User: The target is 6-carboxy-5,6,7,8-tetrahydropterin synthase.

Target sequence: MSWQAKRYHDISCGHRVVGHEGKCGHLHGHNYRVHFTCEADELDNLGRVIDFSEIKSKLCMWLEENWDHKMLLWEHDPVANVLIDNTTGTGDGTTLGDGIVLVPFNPTAENIAQHLVLVVGPQQLKGTGIKLRHCEVEETRKCSAVYTLRPQKNDFGQIER

Starting binder: QTDIEMLMEAAMQVMDQQMELIKKRAENPDGSEEEYKEFQSLMEMLMRILAIILKQIMKKLSQ

Modelled complex:
């Protein structure tokens, strides 16, 4: 038996999908809405999975600080090479290249959701005992992708809580 | 394809999306805060791309 607690956060982010024949292969932007679903096998002493403010501080603000108003580009995307400029200042202590986030995956909504669950969740929730069970990434109000972490089994084939 | 050609293509792609947002706003002028944020984000992307293009042009002119 488990409980889930959910919070969403919005960012504005550019990207493109390398190899796509249509407009998704063009550099363009979305207002992404990302839903974080945290899961626990036991509630805390106040009857919570995790404080919603902690979901905000650990996951929502990670998105805000790392990806909001950025261009997510696959590290092997040829356009990334011409957009990286770590030498020309912007006047606020950053460079032109600081607007680019290189990711090790083609930035589809599916891969973004997977990265948040498999990489960002464990990193940001370390020491809490709480799992980021899945993320839903909305690219538009009509289109979203979800990645769900499967329950893990121990060396004896039993599902770990 | 040269670096400047890739940059110009990227700039045109972002401008096309901005044109679509402008048309959408004209058809429904009570746009949301979300539409404004999307437009601002696209403007930041475009300004960065244009700055890189200008730098490349100035570099070539200095020979």

All structures and binding outcomes here are computed predictions, not measurements.

Is the interaction with the target likely to be reinforced by M45L in the binder?

Reply: No, it is likely undermined, and severely. Met45, on the binder's second helix, rests against target Gly14 and Met71, whereas the mutant cannot be placed reliably. Shorter, branched leucine may fit this spot less well than flexible methionine. The starting design remains the baseline.

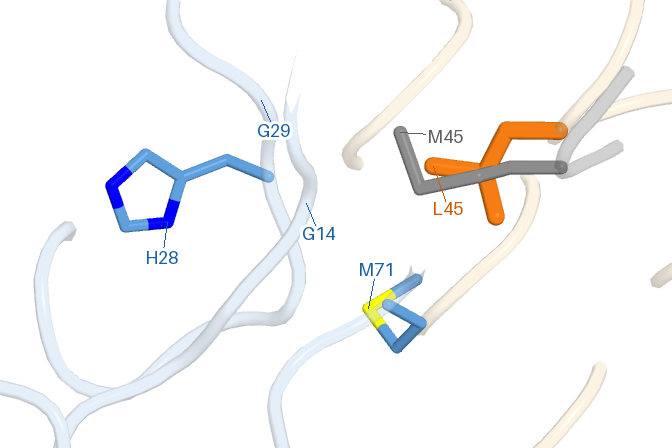
M45L with target Gly14, His28, Gly29 and Met71, showing the old side chain in gray, the new in orange and target residues in blue. In every panel, a dashed line is a polar contact in that particular model; the discussion ignores those that don't recur across predictions.

User: How does the E38Y mutant fare compared with the baseline?

Reply: It is predicted to fare worse. Glu38, on the second helix, touches target Asn31, and with tyrosine no dependable binding arrangement emerges. A bulky aromatic ring may be awkward at this polar patch. Glu38 stays.

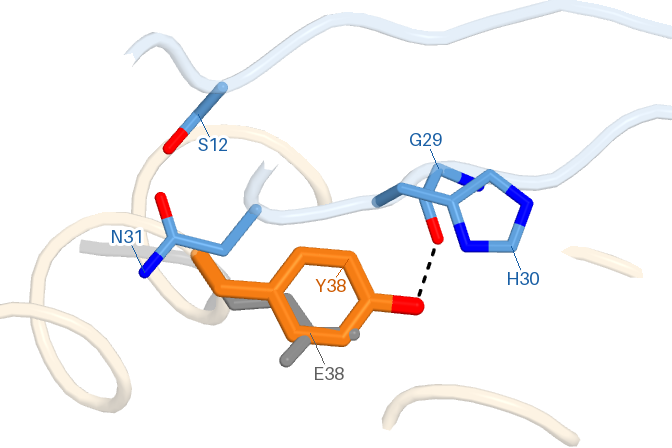
E38Y with target Ser12, Gly29, His30 and Asn31.

User: True or false: with I4L, the binder is no longer expected to bind as well as the baseline.

Reply: False; it is predicted to bind better. Neither isoleucine nor leucine at this first-helix position keeps a consistent contact with the target, so contacts do not explain the gain. Leucine's greater preference for helices may contribute. I4L joins the baseline.

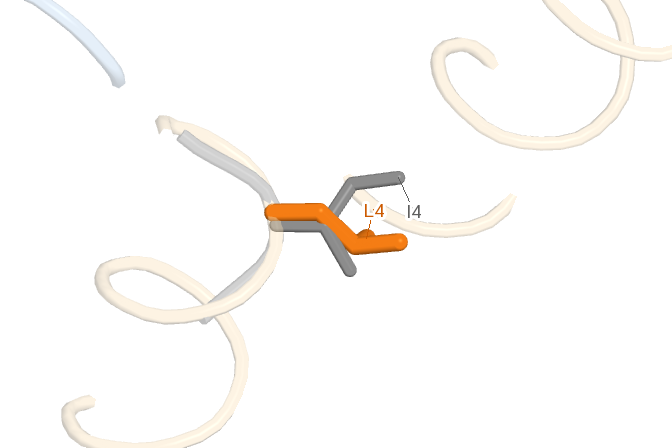
I4L, with no target residue near enough to draw.

User: With Leu4 in place, is M45L likely to reinforce the interaction?

Reply: No, it is again likely to undermine it severely. Binder Met45 still meets target Gly14 and Met71, and leucine again leaves the placement uncertain. The repeat suggests that side-chain shape matters here, beyond being hydrophobic. Met45 stays.

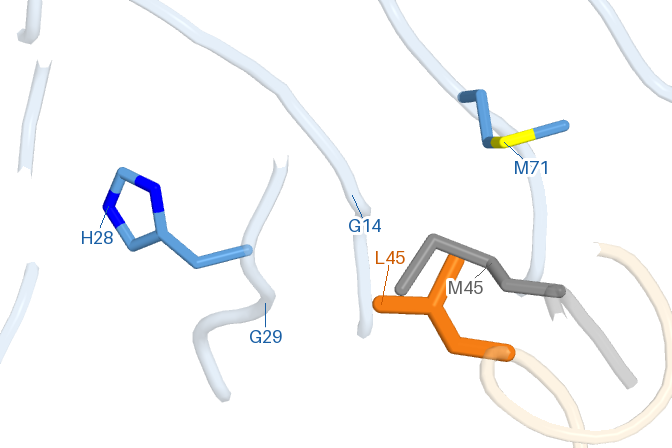
M45L with target Gly14, His28, Gly29 and Met71.

User: How does E34I fare against the baseline?

Reply: It fares far worse in the prediction. Glu34, on the second helix, forms a salt bridge with target Arg33 and a backbone hydrogen bond to Asn31, though it also lies near the target's like-charged Asp10. The mutant has no well-defined binding mode. Isoleucine removes the repulsion but also the salt bridge, and probably suits these polar surroundings poorly. It is dropped.

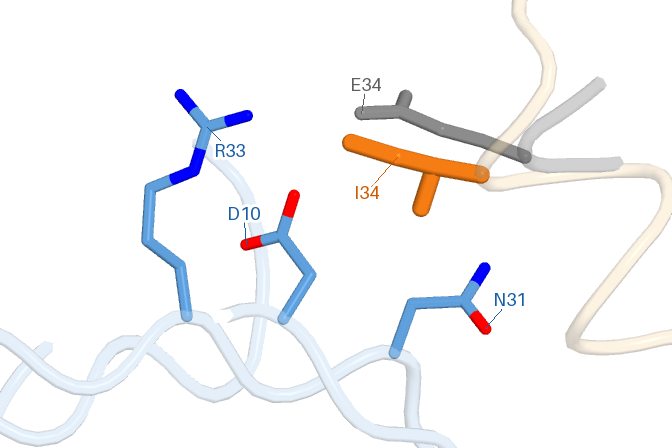
E34I with target Asp10, Asn31 and Arg33.

User: True or false: with E44R, predicted binding falls below the baseline.

Reply: True, it is predicted to bind far less well. Glu44, on the second helix, lies against target His69 and hydrogen-bonds to it. Arginine yields no reliable complex, perhaps because it is longer, oppositely charged and unable to replace glutamate as a hydrogen-bond acceptor. Glu44 stays.

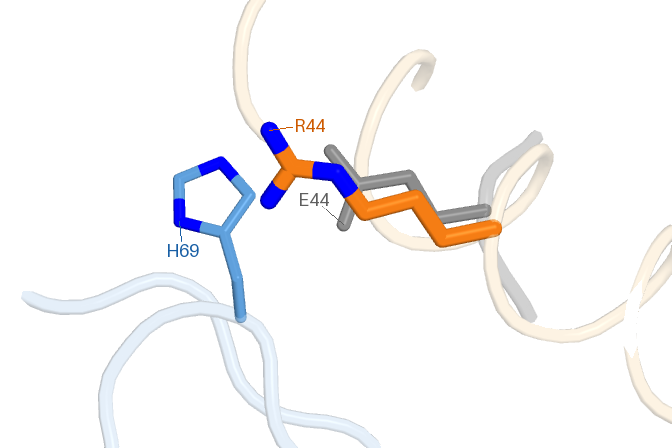
E44R with target His69.

User: Is the interaction likely to be reinforced by S41M?

Reply: Yes, likely reinforced. Ser41, on the second helix, touches only target Ser12, while methionine also reaches Cys13, Gly29 and His69. Its long, flexible side chain plausibly fills space that serine leaves empty. The gain comes even though binder Glu38 loses its contact with target Asn31, and binder Arg48 loses its hydrogen bonds to the backbone of target Thr95 and Leu96. S41M is carried forward.

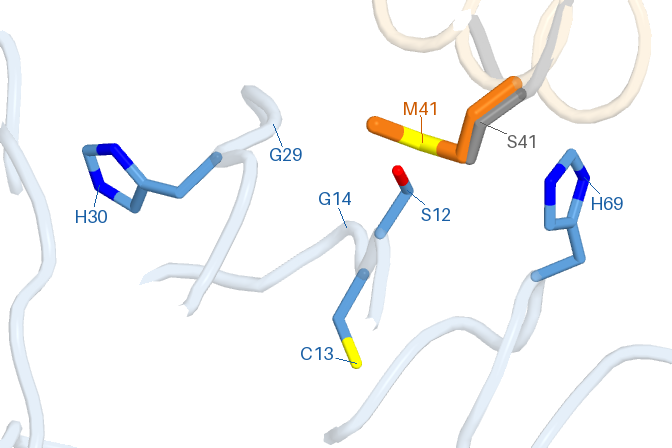
S41M with target Ser12, Cys13, Gly14, Gly29, His30 and His69.

User: How does the mutant combining D3F and M41L fare?

Reply: It is predicted to fare far worse than the baseline. Asp3, on the first helix, touches target Val82, and binder Met41 spans target Ser12, Cys13, Gly29 and His69. The double mutant cannot be positioned with confidence. Leucine may lack the reach, or phenylalanine may be too bulky, but their effects cannot be separated. Neither is kept.

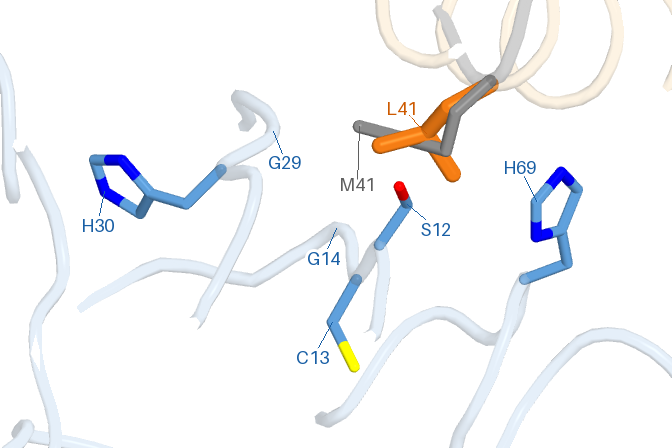
M41L with target Ser12, Cys13, Gly14, Gly29, His30 and His69.

User: True or false: with Q13N and K59R, the binder is no longer expected to match the baseline.

Reply: True, it is predicted to bind less well. Gln13, on the first helix, touches target His26 and hydrogen-bonds to the backbone of Leu27. The shorter asparagine keeps the His26 contact and hydrogen-bonds to that residue instead. On the second helix, Arg59 gains a salt bridge with target Asp85 where lysine has no lasting contact, while elsewhere binder Met6 loses target Val79. The losses may outweigh the new bonds, though neither mutation is tested alone. Both are dropped.

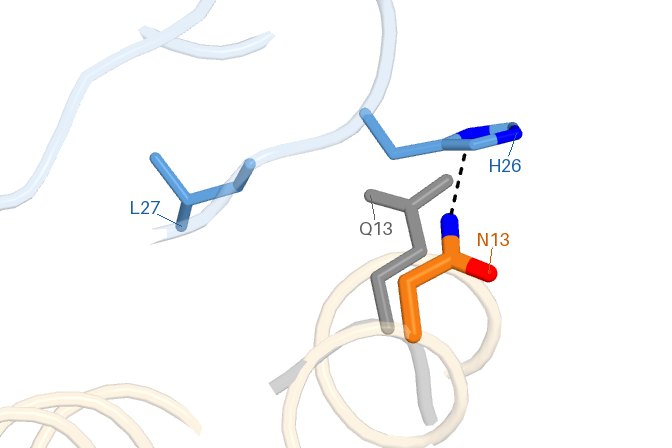
Q13N with target His26 and Leu27.

User: Are V14T and E34Q together likely to reinforce the interaction?

Reply: No, they likely undermine it greatly. Val14, on the first helix, sits against target Leu27, and binder Glu34 now makes only its backbone hydrogen bond to target Asn31. The mutant gives no trustworthy placement. Threonine brings a hydroxyl to a hydrophobic contact and glutamine removes a charge, so either could be responsible. The baseline is unchanged.

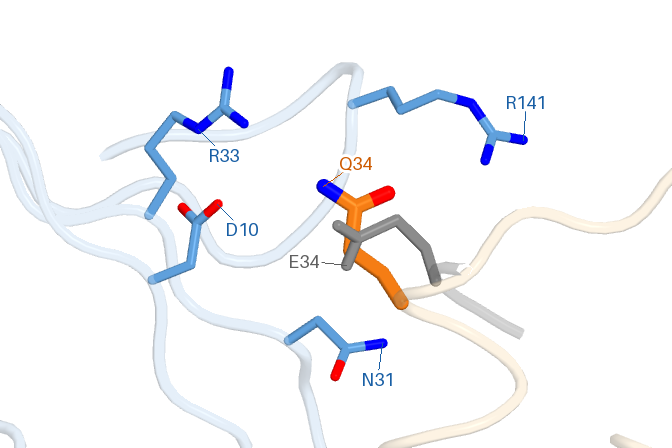
E34Q with target Asp10, Asn31, Arg33 and Arg141.

User: Briefly, how does S62A fare compared with the baseline?

Reply: It is predicted to fare about equally. Neither serine nor alanine, near the end of the second helix, stays in touch with the target. Binder Lys55 gains a contact with target Asp85, without evident benefit. Ser62 stays.

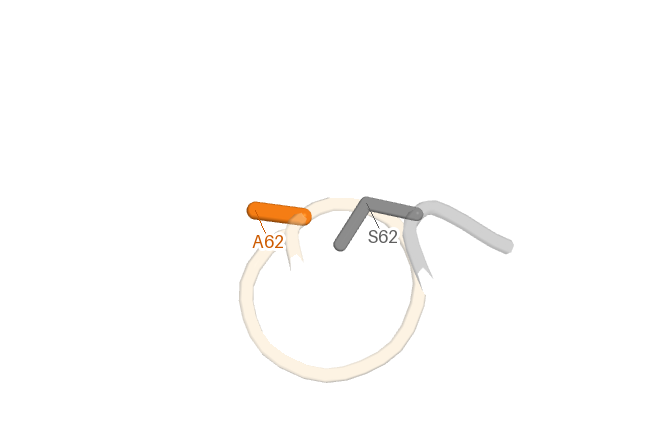
S62A, with no target residue near enough to draw.

User: True or false: with I49M and I53V, predicted binding falls below the baseline.

Reply: False; it is predicted to bind far better. Both positions are on the second helix. Ile49 only grazes target Leu27 and Leu83, whereas methionine settles against Gly14, Leu27, His28 and Met71. Binder Val53 meets target Leu83, where Ile53 has no persistent contact.

The binder also shifts on the target. Its Glu38 gains a backbone hydrogen bond to target Asn31 and a salt bridge with Arg141, and its Leu42 reaches target Gly29. Meanwhile, its Glu34 loses the bond to target Asn31, and its Met41 leaves target Ser12 and Cys13. The pair may let the helix seat more snugly, but neither mutation can be credited alone. Both join the baseline.

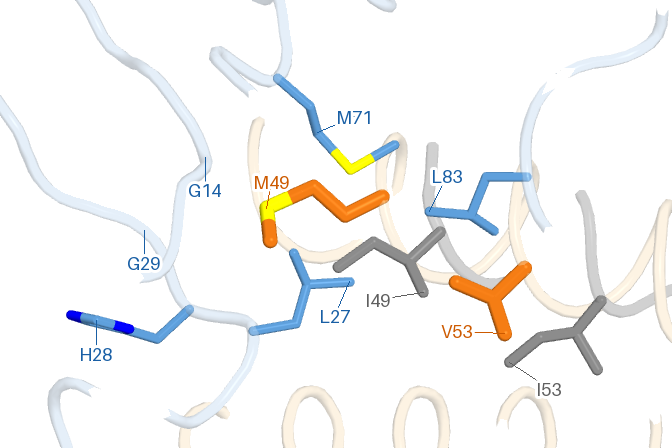
I49M and I53V, with the old binder laid onto the new pose, beside target Gly14, Leu27, His28, Gly29, Met71 and Leu83.

User: Is the interaction likely to be reinforced by D3P?

Reply: No, likely left as is. Aspartate and proline both touch target Val82. Proline often disrupts helices, but is probably tolerated this close to the start of the first one. Asp3 stays.

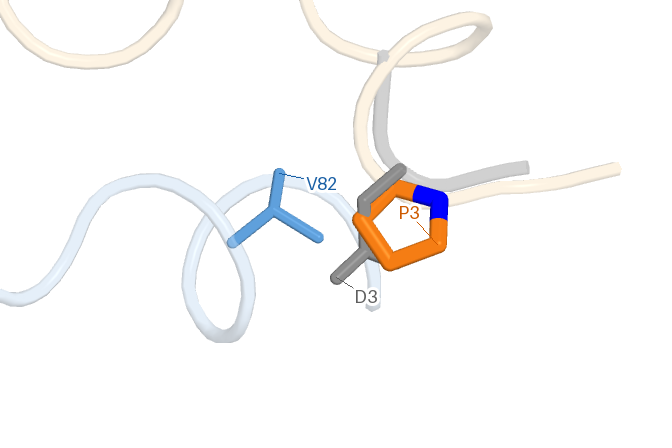
D3P with target Val82.

User: How does the mutant with M6V and E20Y fare against the baseline?

Reply: It fares about equally in the prediction. On the first helix, Met6 touches target Pro78, Val79 and Val82, and the smaller valine keeps the latter two. Binder Glu20 forms a salt bridge with target Lys23, while tyrosine finds no regular partner. The lost contacts seem dispensable, unless the mutations offset each other. Neither is kept.

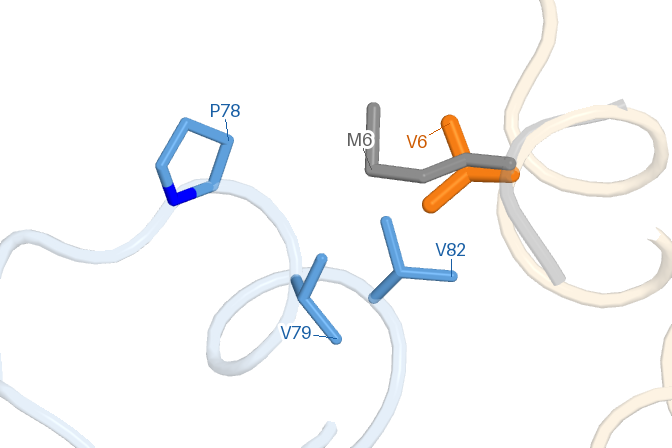
M6V with target Pro78, Val79 and Val82.

User: True or false: with E35Q, the binder is no longer expected to bind as well as the baseline.

Reply: False; it is predicted to bind about as well. Glu35, on the second helix, only brushes target Arg141, and glutamine has no sustained contact, so this charge appears to add little. Binder Leu7 picks up target Leu83. Glu35 stays.

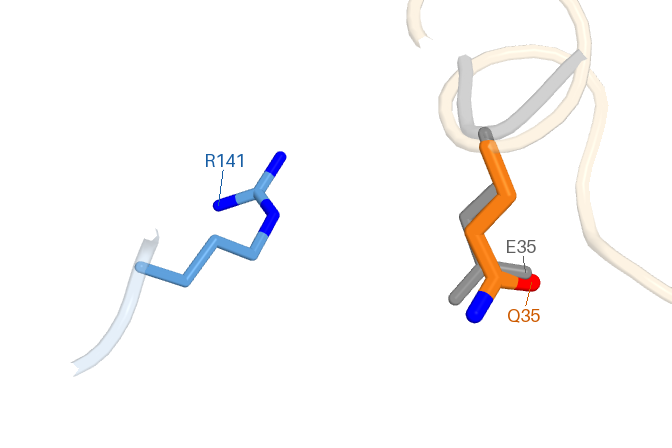
E35Q with target Arg141.

User: Is the interaction likely to be reinforced by M49V?

Reply: No, likely left as is. Valine keeps methionine's contacts with target Leu27 and Met71 but loses Gly14 and His28. Binder Met45 may compensate, gaining target Gly14 and Gly29 while leaving Lys70, and binder Leu7 gains target Leu83. The earlier improvement therefore seems not to require methionine at 49, and may owe more to Val53 or to replacing Ile49. The baseline keeps Met49.

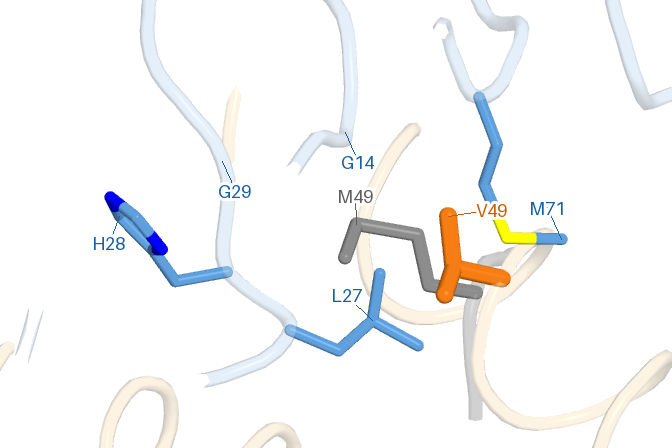
M49V with target Gly14, Leu27, His28, Gly29 and Met71.

User: Which design comes out best overall?

Reply: The one carrying I4L, S41M, I49M and I53V. It is predicted to bind far better than the starting design, with a confidently modelled interface.

Its sequence is: QTDLEMLMEAAMQVMDQQMELIKKRAENPDGSEEEYKEFQMLMEMLMRMLAIVLKQIMKKLSQ

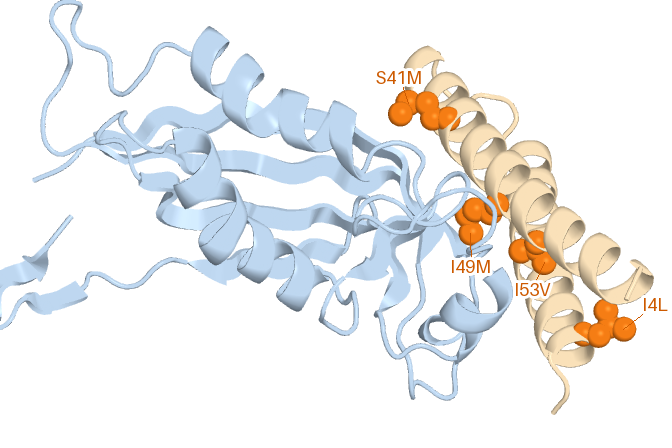
The whole final complex, with the target pale blue, the binder pale orange and side chains that differ from the start as orange spheres.

User: What does this target want from a binder?

Reply: The predictions favor well-fitted hydrophobic side chains along the binder's second helix. Methionine is preferred over serine at 41 and over leucine at 45, where it ends up against target Ser12, Cys13, His69 and Lys70. Methionine or valine at 49 covers target Leu27 and Met71, paired with valine at 53 against target Leu83. Binder Leu42 and Ile52 extend this face, though neither is varied.

Around that face, the predictions favor glutamate at binder position 44 beside target His69, and at 34 and 38 near target Asn31. On the first helix, they favor Leu4 and, on evidence from paired mutations only, Gln13 and Val14 at target Leu27. Binder Gln17 adds a hydrogen bond to the backbone of target Gly29, but is untested. Binder positions 6, 20, 35 and 62 appear more forgiving, and 3 accepts proline.

The changes to avoid, by these predictions, are leucine at 45, arginine at 44, isoleucine at 34 and tyrosine at 38, along with the pairs D3F with M41L, Q13N with K59R, and V14T with E34Q.